# A nanobody against a DUF3168 protein: weighing the substitutions

The surface this nanobody covers is formed mainly by two helical stretches and an adjoining loop, where aspartates and amide side chains lie beside a small nonpolar patch. It belongs to a DUF3168 domain-containing protein from Lactobacillales.

Target sequence: MIDLISELTTAFRTVVPESFYLKNNKETVIYPYLTFSYTGEPLAKNIKGFYLDVDIFDDNGKDNERIEQAMSQLVDFVDNDDNRIMTDELFIRFDYIKPNPIPTNSDTLQRRYAQIYVRADWRNK

Starting nanobody sequence: QLQLVESGGGLVQAGGSMRLSCAASRDIIGLMLGWHRQAPGKQRELVAKIGPLNIQYADSVKGRFTISRDNTKNTVYLQMNSLKVEDTAVYYCAASRGRNKDPYWGQGTQVTVSS

Computed backbone of the complex, before any changes:
């Protein structure tokens, strides 16, 4: 599980450089940033599916172009079949992304949410 | 729409080097981009492709060609070293955006390697 979280964090950082598991604990927050969490399910003995809850946050006032661009880049990443993670121990594929609007009442904090489904195959014996 | 503009092609002697550039009209961060080539009388073939996570080369160019990307300039490069006459072709930039979507193609740039 730690190797899964590490590989997912590295992959998301290719899209949003400020990407974190669960929450952004940096003293100085850099926008936009991404957080993710997961719920796993068994599919086979050595294969699991994961629903990722992914949030992107920005602080750009009433200008939403930057956060919409970040979400669009994440959608491009997930929709490209060649964006797979392959290590000696772990194979991860991104199956789909479902962006959902989330209302915010904040005048200063922008948020976009997506659900991503991934499948992980542990290649250990 | 995504537009791709290739540059850097031309005439070069065998054993020489050449760098191709492909400038995209929008950001490329989540995309897979690459180079294909088509010699006269042959089918278009993959040369190299690069995404956020992965790089792939055709066997015929491994060790001689290097693909790279600059996301701040929305540009992909192909450095071609140790060029051979058989590398002569029109080189096309392509961008893949997702499942079941046709790639975007540039207009191509001619590379001619003389003996």
């Amino acid at each position: 599980m730690i190797d899964l979280i590490s590989e997912l964090t590295t992959a998301f950082r290719t899209v949003v450089p400020e990407s974190f598991y669960l929450k952004n604990n940096k003293e100085t927050v850099i926008y936009p940033y991404l957080t993710f969490s997961y719920t796993g399910e068994p599919l086979a003995k050595n294969i699991k599916g994961f629903y990722l809850d992914v949030d992107i946050f920005d602080d750009n006032g009433k200008d939403n172009e930057r956060i919409e661009q970040a979400m669009s880049q994440l959608v491009d990443f997930v929709d490209n079949d060649d964006n797979r993670i392959m290590t000696d121990e772990l194979f991860i594929r991104f199956d789909y992304i479902k962006p959902n609007p989330i209302p915010t009442n904040s005048d200063t904090l922008q948020r976009r949410y997506a659900q991503i489904y991934v499948r992980a195959d542990w290649r250990n014996k | 729409q995504l537009q791709l503009v290739e540059s850097g092609g031309g005439l070069v002697q065998a054993g020489g080097s050449m760098r191709l550039s492909c400038a995209a009209s929008r950001d490329i961060i989540g995309l897979m981009l690459g180079w294909h080539r088509q010699a006269p009388g042959k089918q278009r073939e993959l040369v190299a492709k690069i995404g956020p996570l992965n790089i792939q080369y055709a066997d015929s160019v491994k060790g001689r060609f290097t693909i790279s990307r600059d996301n701040t300039k929305n540009t992909v490069y192909l450095q071609m070293n140790s060029l051979k006459v058989e590398d002569t072709a029109v080189y096309y930039c392509a961008a893949s955006r997702g499942r079941n979507k046709d790639p975007y193609w540039g207009q191509g740039t001619q590379v001619t390697v003389s003996s």

All structures and effects on binding here are computed, not measured. Residues are numbered sequentially along each chain, without an antibody numbering scheme. Each design is made from the best one so far, called the incumbent, and compared with it. Substitutions are always in the binder.

## 1. p.Pro52Asn

Pro52, in CDR2, rests against target Phe77 and Asn83. How does p.Pro52Asn alter the interaction?

The predicted interaction is enhanced, and this design becomes the incumbent. Asn52 stays against Phe77, hydrogen-bonds to the side chain and backbone of target Thr14, and bonds through its own backbone to Asn83. Binder Leu53 also gains contact with target Arg84. The amide probably helps by supplying hydrogen-bond donors, which proline lacks.

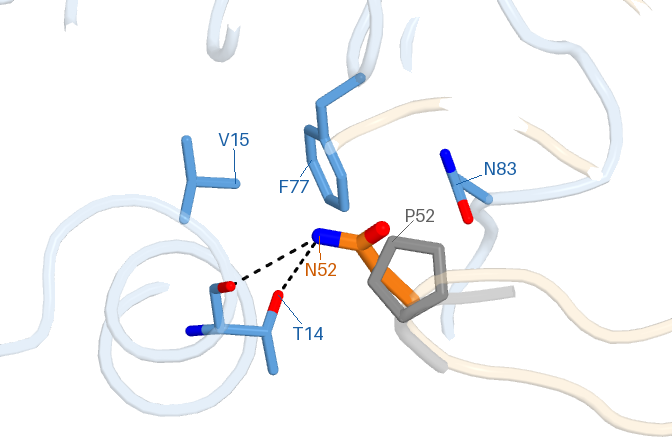
Close-up of p.Pro52Asn, with the old side chain in gray, the new one in orange, and target Thr14, Val15, Phe77 and Asn83 in blue. Here and below, any dashes link polar atoms that lie close in one sampled model; the discussion ignores those that don't recur across predictions.

## 2. p.Ser96Trp

Ser96, in CDR3, only grazes target Asn80. Is p.Ser96Trp a tighter or a looser binder than the incumbent?

Neither: predicted affinity is about the same, so serine stays. Tryptophan also just grazes Asn80, although binder Arg99 gains contact with target Asp79. The large ring apparently finds little surface to bury against.

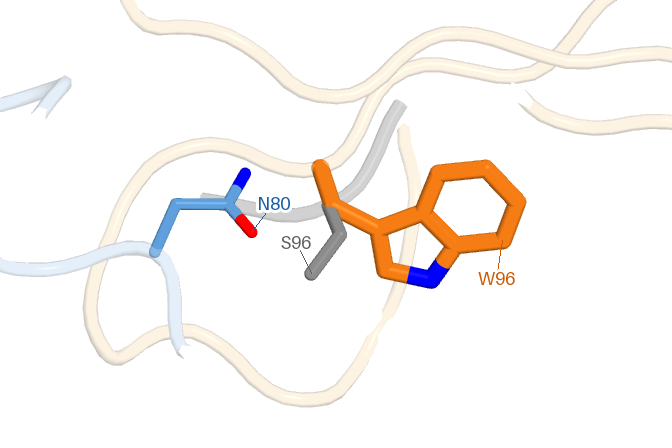
The p.Ser96Trp substitution beside target Asn80.

## 3. p.Gln56Tyr

Gln56, in CDR2, has no lasting contact with the target. Which binds more tightly, p.Gln56Tyr or the incumbent?

They look equivalent in the prediction, and the incumbent stands. Tyrosine finds no steady partner either, suggesting that this position lies outside the working interface.

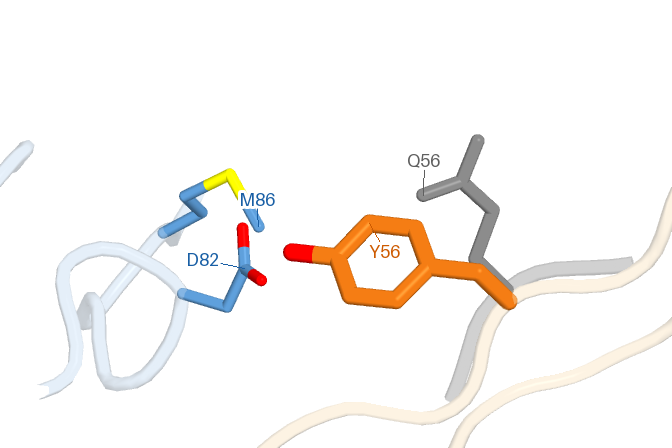
The p.Gln56Tyr substitution, shown with target Asp82 and Met86.

## 4. p.Ser96Arg

Binder Ser96 makes only glancing contact with target Asn80, in an acidic loop. Does p.Ser96Arg make the binder stick better?

No, predicted binding stays roughly where it was, and the substitution is dropped. Arg96 forms a salt bridge with target Asp82, and binder Arg99 meets target Asp79, but the bridge from binder Arg26 to target Asp76 disappears. The gains and the loss may cancel.

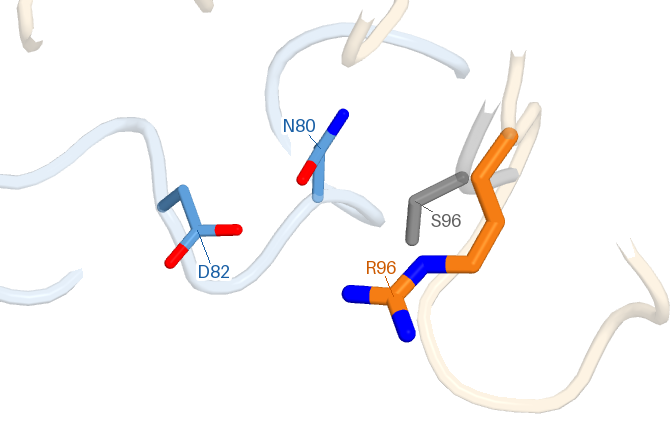
The p.Ser96Arg substitution with target Asn80 and Asp82.

## 5. p.Leu53Val

Leu53, in CDR2, nestles against target Ala11, Phe77, Asn83 and Arg84. What does p.Leu53Val do to the interaction?

The modelled interaction is diminished, so leucine stays. Valine keeps the other contacts but loses Arg84. One carbon shorter and branched closer to the backbone, it probably fills this partly nonpolar site less well in this design.

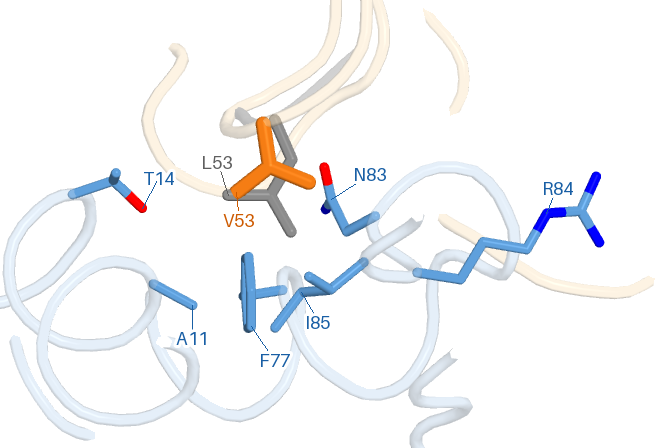
The p.Leu53Val substitution among target Ala11, Phe77, Asn83 and Arg84.

## 6. p.Met32Tyr

Met32, in CDR1, lies against target Asp82. Relative to the incumbent, is p.Met32Tyr tighter or looser?

It is predicted to be far looser and is set aside. No reliable bound arrangement emerges, so its contacts are unknown. A rigid aromatic ring may be too bulky for a space that flexible methionine can occupy.

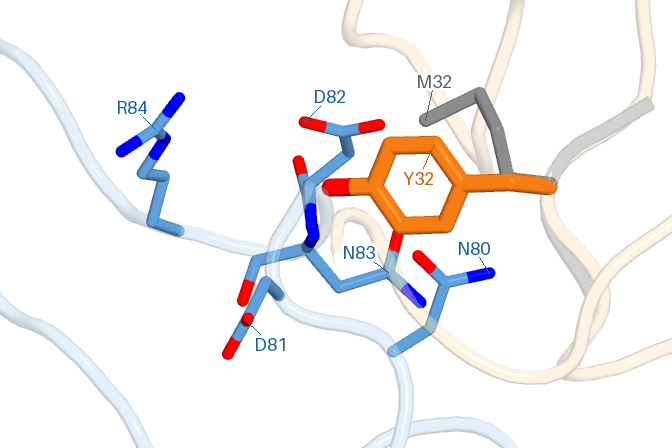
The p.Met32Tyr variant laid onto the earlier design's pose, with the target loop from Asn80 to Arg84.

## 7. p.Arg99Glu

Arg99, in CDR3, lies against target Asp81, forms a salt bridge with it, and hydrogen-bonds to the backbone of target Phe94 and Asp95. Which holds the target more tightly, p.Arg99Glu or the incumbent?

The incumbent does, by a wide predicted margin, and it remains. The variant cannot be placed with confidence. Glutamate would bring negative charge toward Asp81 and could not donate hydrogen bonds to backbone carbonyls, which plausibly explains the drop.

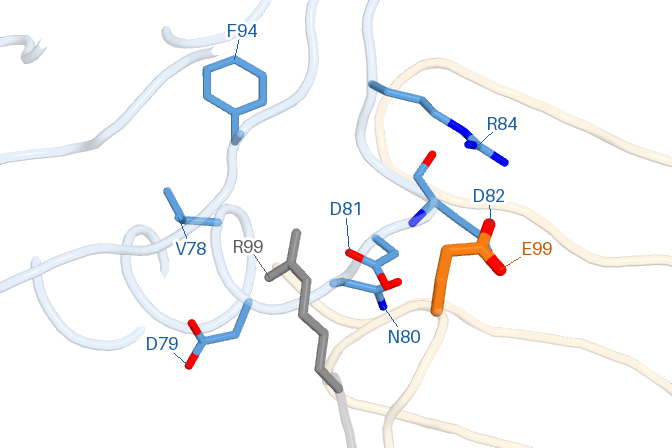
The p.Arg99Glu variant overlaid on the earlier pose, with target Asp79, Asp81 and Phe94.

## 8. p.Arg26His + p.Leu31His

In CDR1, Arg26 forms a salt bridge with target Asp76, and Leu31 leans on the same aspartate. Does p.Arg26His + p.Leu31His improve binding?

No, predicted binding is much worse, and neither substitution is kept. The complex has no dependable pose. Histidine, short and mostly neutral, is probably a poor stand-in for arginine, and it also differs from leucine in shape and polarity. Either change, or both, could be responsible.

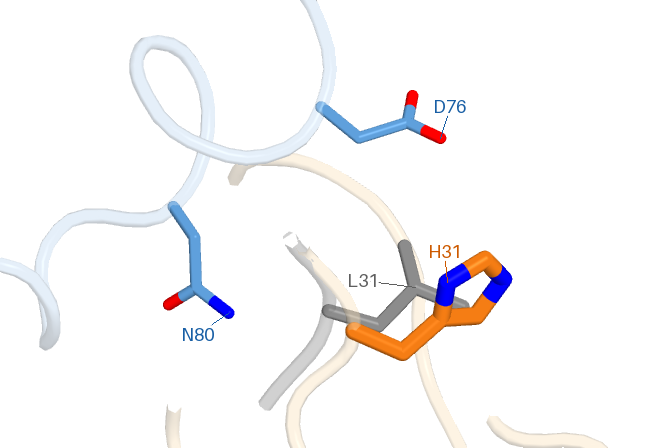
The p.Leu31His substitution with target Asp76 and Asn80.

## 9. p.Leu53Trp

Binder Leu53 touches target Ala11, Phe77, Asn83 and Arg84. How does the larger side chain of p.Leu53Trp affect the interaction?

The computed interaction is greatly diminished, and leucine is retained. Without a trustworthy pose the cause is uncertain, but the indole may not fit where the target's helices and loop meet.

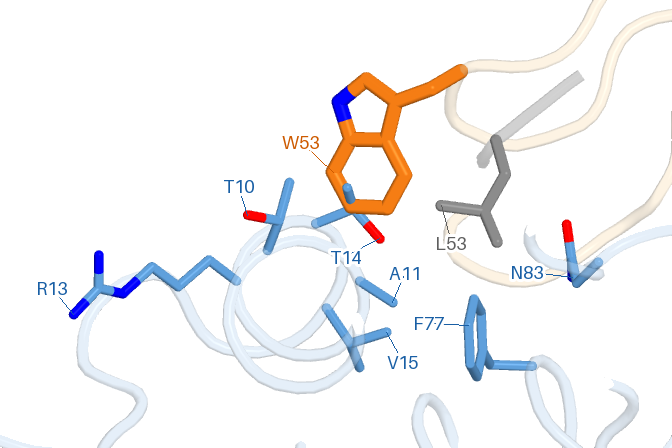
The p.Leu53Trp variant placed on the earlier pose, with target Ala11, Thr14, Phe77 and Asn83.

## 10. p.Lys49Asn

Lys49, in CDR2, makes a salt bridge with target Asp82. Does p.Lys49Asn give a tighter or a looser binder?

The prediction is a much looser one, so lysine stays. No convincing complex is found. Asparagine has neither the charge nor the reach of lysine, making loss of the salt bridge the likely cause.

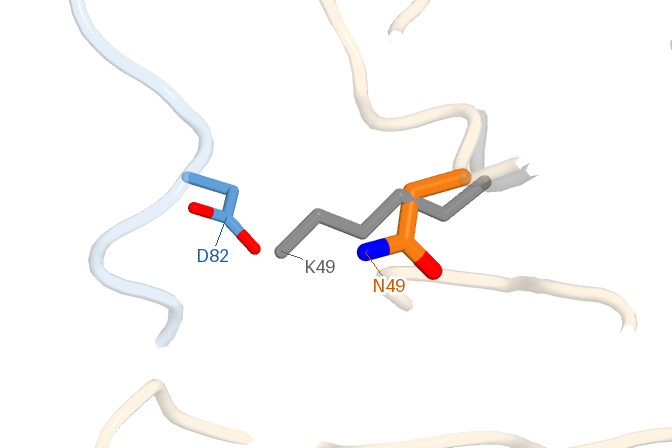
The p.Lys49Asn variant superimposed on the earlier pose, with target Asp82.

## 11. p.Leu53Met

Binder Leu53 presents a branched side chain to target Ala11, Phe77, Asn83 and Arg84. Between the similarly sized p.Leu53Met and the incumbent, which binds more tightly?

The incumbent is expected to bind far more tightly and keeps its place. The variant's pose is unresolved, so contacts cannot explain the size of the drop. Methionine is nonpolar but longer and unbranched, which suggests that shape matters here.

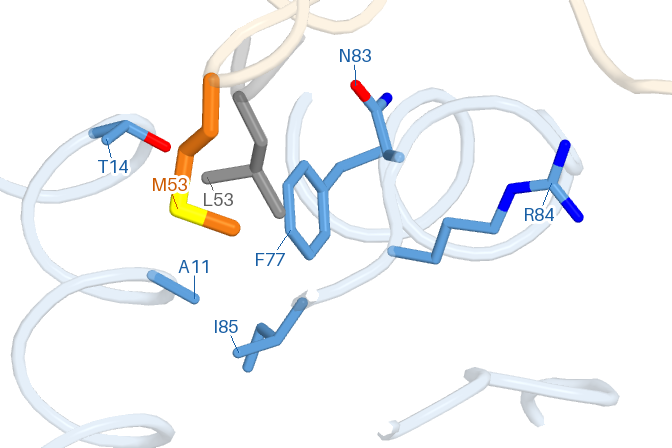
The p.Leu53Met variant laid onto the earlier pose, with target Ala11, Phe77, Asn83 and Arg84.

## 12. p.Met32Thr

Binder Met32 touches target Asp82 without hydrogen-bonding to it. Does p.Met32Thr help the binder stick?

Yes, predicted binding improves, and this becomes the incumbent. Thr32 hydrogen-bonds to target Asn80 and Asp82. The backbones of binder Gly30 and Arg99 gain bonds to target Asn80 and Asp81, respectively, although Arg99 also comes near the like charge of target Arg84. A compact side chain with a hydroxyl seems well suited to this polar loop.

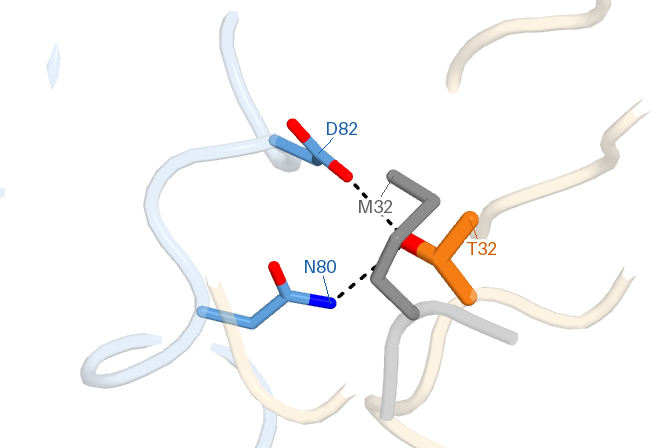
The p.Met32Thr substitution beside target Asn80 and Asp82.

## 13. p.Gly30Leu + p.Asn54Phe

The backbone of Gly30, in CDR1, hydrogen-bonds to target Asn80 and Asn83. Asn54, in CDR2, bonds to the backbone of target Asp82 and Arg84. How does p.Gly30Leu + p.Asn54Phe change the interaction?

The predicted interaction is sharply diminished, and both substitutions are discarded. The binder finds no well-defined placement. Leucine may crowd a close backbone approach, and the phenylalanine ring cannot reproduce an amide's hydrogen bonds, but the two effects cannot be separated.

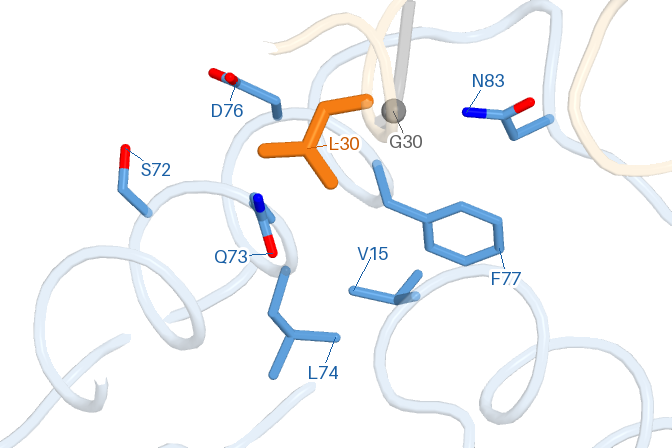
The p.Gly30Leu substitution overlaid on the earlier pose, with target Gln73, Asp76, Phe77 and Asn83.

## 14. p.Gly51Ser + p.Gly98His

Gly51, in CDR2, skims target Asn83, while Gly98, in CDR3, scarcely reaches target Asn80 and Asp81. Is p.Gly51Ser + p.Gly98His tighter or looser than the incumbent?

It is modelled as tighter, and both substitutions are carried forward. Ser51 sits against target Asp82 and hydrogen-bonds to its backbone and to Asn83, while His98 rests on target Asp79. Binder Arg99 loses its backbone bond to Asp81 but also its closeness to the positive target Arg84. Both new side chains may fill unused space, and neither can be credited alone.

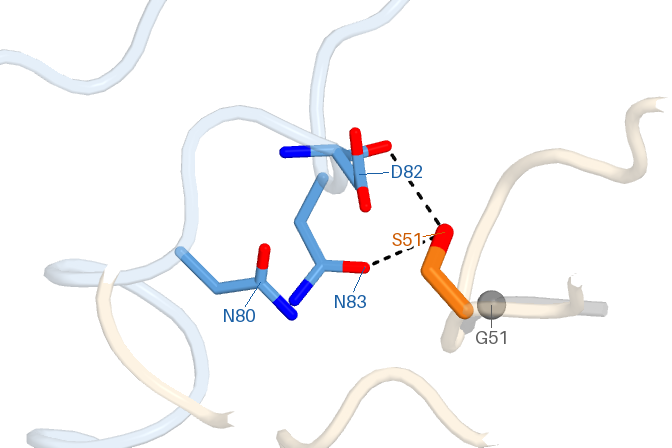
The p.Gly51Ser substitution with target Asn80, Asp82 and Asn83.

## 15. p.Asp27Asn + p.Leu53Val

Asp27, in CDR1, touches and hydrogen-bonds to target Gln73. Binder Leu53 contacts target Ala11, Phe77, Asn83 and Arg84, and its backbone now bonds to Asn83. Which binds more tightly, p.Asp27Asn + p.Leu53Val or the incumbent?

The prediction favors the incumbent, which stays. Asn27 preserves the Gln73 contacts, whereas Val53 loses Arg84 and the backbone bond. Together with design 5, this points toward valine, though removing the charge at position 27 could contribute.

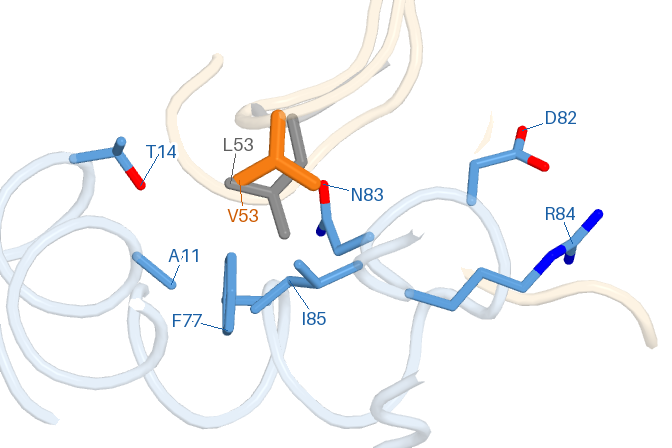
The p.Leu53Val substitution with target Ala11, Phe77, Asn83 and Arg84.

## 16. p.Asp27Ala + p.Thr32Lys

Binder Asp27 hydrogen-bonds to target Gln73, and binder Thr32 to target Asn80 and Asp82. Does p.Asp27Ala + p.Thr32Lys strengthen binding?

No, computed binding is far worse, and the incumbent stands. Lys32 lies against Asn80 and Asp82 and forms salt bridges with target Asp81 and Asp82, but threonine's hydrogen bonds are gone. Ala27 only brushes target Gln69 and Gln73. Binder Arg26 loses its bridge to target Asp76, and binder Gly30 its bond to target Asn83. These losses apparently outweigh the new charge pairs, whichever substitution causes them.

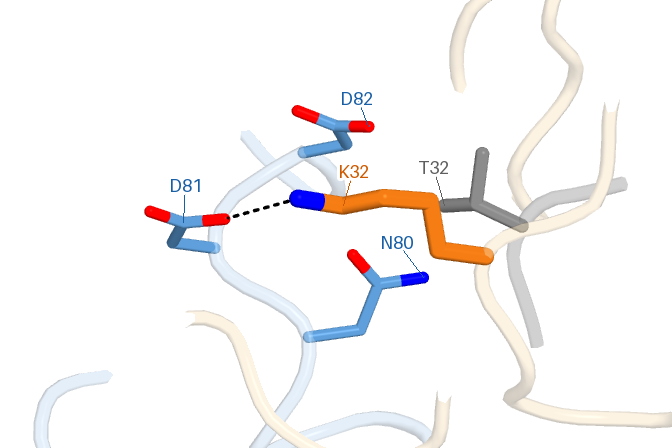
The p.Thr32Lys substitution beside target Asn80, Asp81 and Asp82.

## 17. p.Leu53Val + p.His98Gly

Binder Leu53 meets target Ala11, Phe77, Asn83 and Arg84, and binder His98 rests on target Asp79. How does p.Leu53Val + p.His98Gly alter the interaction?

The predicted interaction is essentially unaltered, so the incumbent remains. Val53 keeps only its packing against Ala11 and Asn83, Gly98 hardly reaches target Asn80 and Asp81, and binder Arg99 regains its backbone bond to Asp81. That bond may compensate, but the contacts do not fully explain why valine is tolerated here. Its cost may depend on the rest of the design, and His98 appears dispensable in this setting.

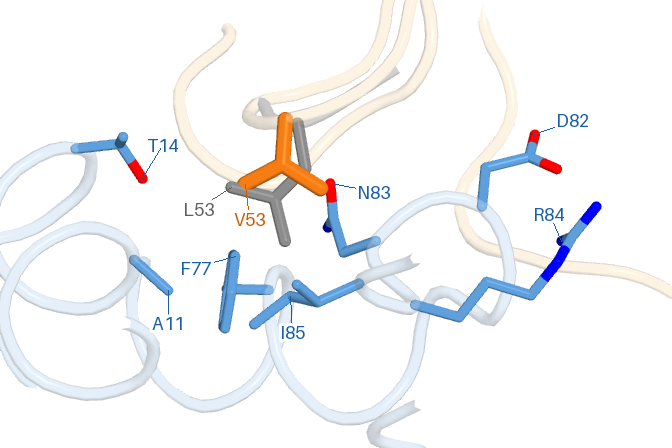
The p.Leu53Val substitution, shown with target Ala11, Thr14, Phe77 and Asn83.

## 18. p.Asp27Lys + p.Asn52Ile

Binder Asp27 bonds to target Gln73. Binder Asn52 lies against target Thr14 and Phe77 and hydrogen-bonds to Thr14 and target Asn83. Is p.Asp27Lys + p.Asn52Ile a tighter or a looser binder?

It is predicted to be far looser and is not kept. Lys27 touches target Gln69 and Gln73, and Ile52 still touches Thr14 and Phe77, but both positions lose their hydrogen bonds. Binder Leu53 also loses target Ala11 and Arg84. Packing alone seems a poor replacement for the polar contacts, though each substitution's share is unknown.

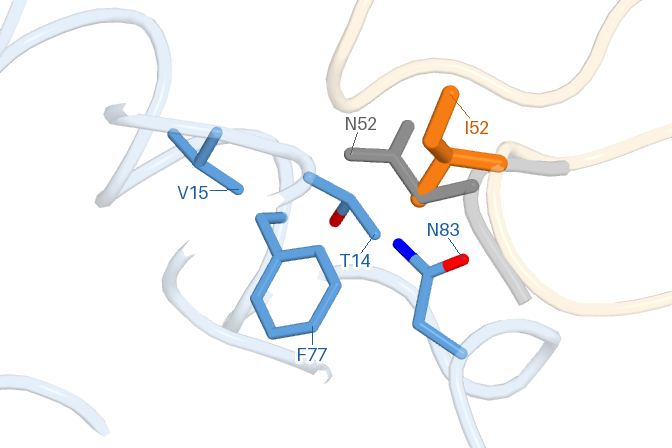
The p.Asn52Ile substitution with target Thr14, Val15, Phe77 and Asn83.

## What the target wants from a binder

The best of the series is design 14, which carries p.Met32Thr + p.Gly51Ser + p.Pro52Asn + p.Gly98His. Its predicted binding is far better than that of the start, and its interface is modelled with confidence.

Final sequence: QLQLVESGGGLVQAGGSMRLSCAASRDIIGLTLGWHRQAPGKQRELVAKISNLNIQYADSVKGRFTISRDNTKNTVYLQMNSLKVEDTAVYYCAASRHRNKDPYWGQGTQVTVSS

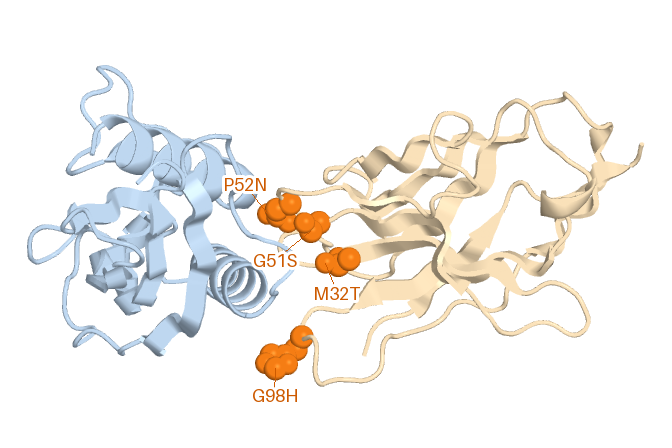
The whole final complex, with the target in pale blue, the binder in pale orange and the side chains that differ from the start as orange spheres.

The predictions favor positive side chains facing the target's aspartates, most clearly binder Lys49 at target Asp82 and binder Arg99 at target Asp81. In the final design, binder Arg26 and Arg97 also pair with target Asp76, against which binder Leu31 rests.

Close to the target loop, they favor compact hydrogen-bonding residues: binder Thr32 and, on less direct evidence, Ser51, Asn54 and the backbone of Gly30. On the helices, binder Asn52 suits target Thr14, while binder Asp27 and Ile29 meet target Gln73. Leucine is the most dependable choice at binder position 53, against target Ala11 and Phe77.

They argue against tryptophan or methionine at binder position 53, tyrosine at 32, and losing the positive charge at 49 or 99. The larger side chains tried at 56 and 96 bring no predicted gain, and an added salt bridge is no assurance of one when existing contacts are lost along the way.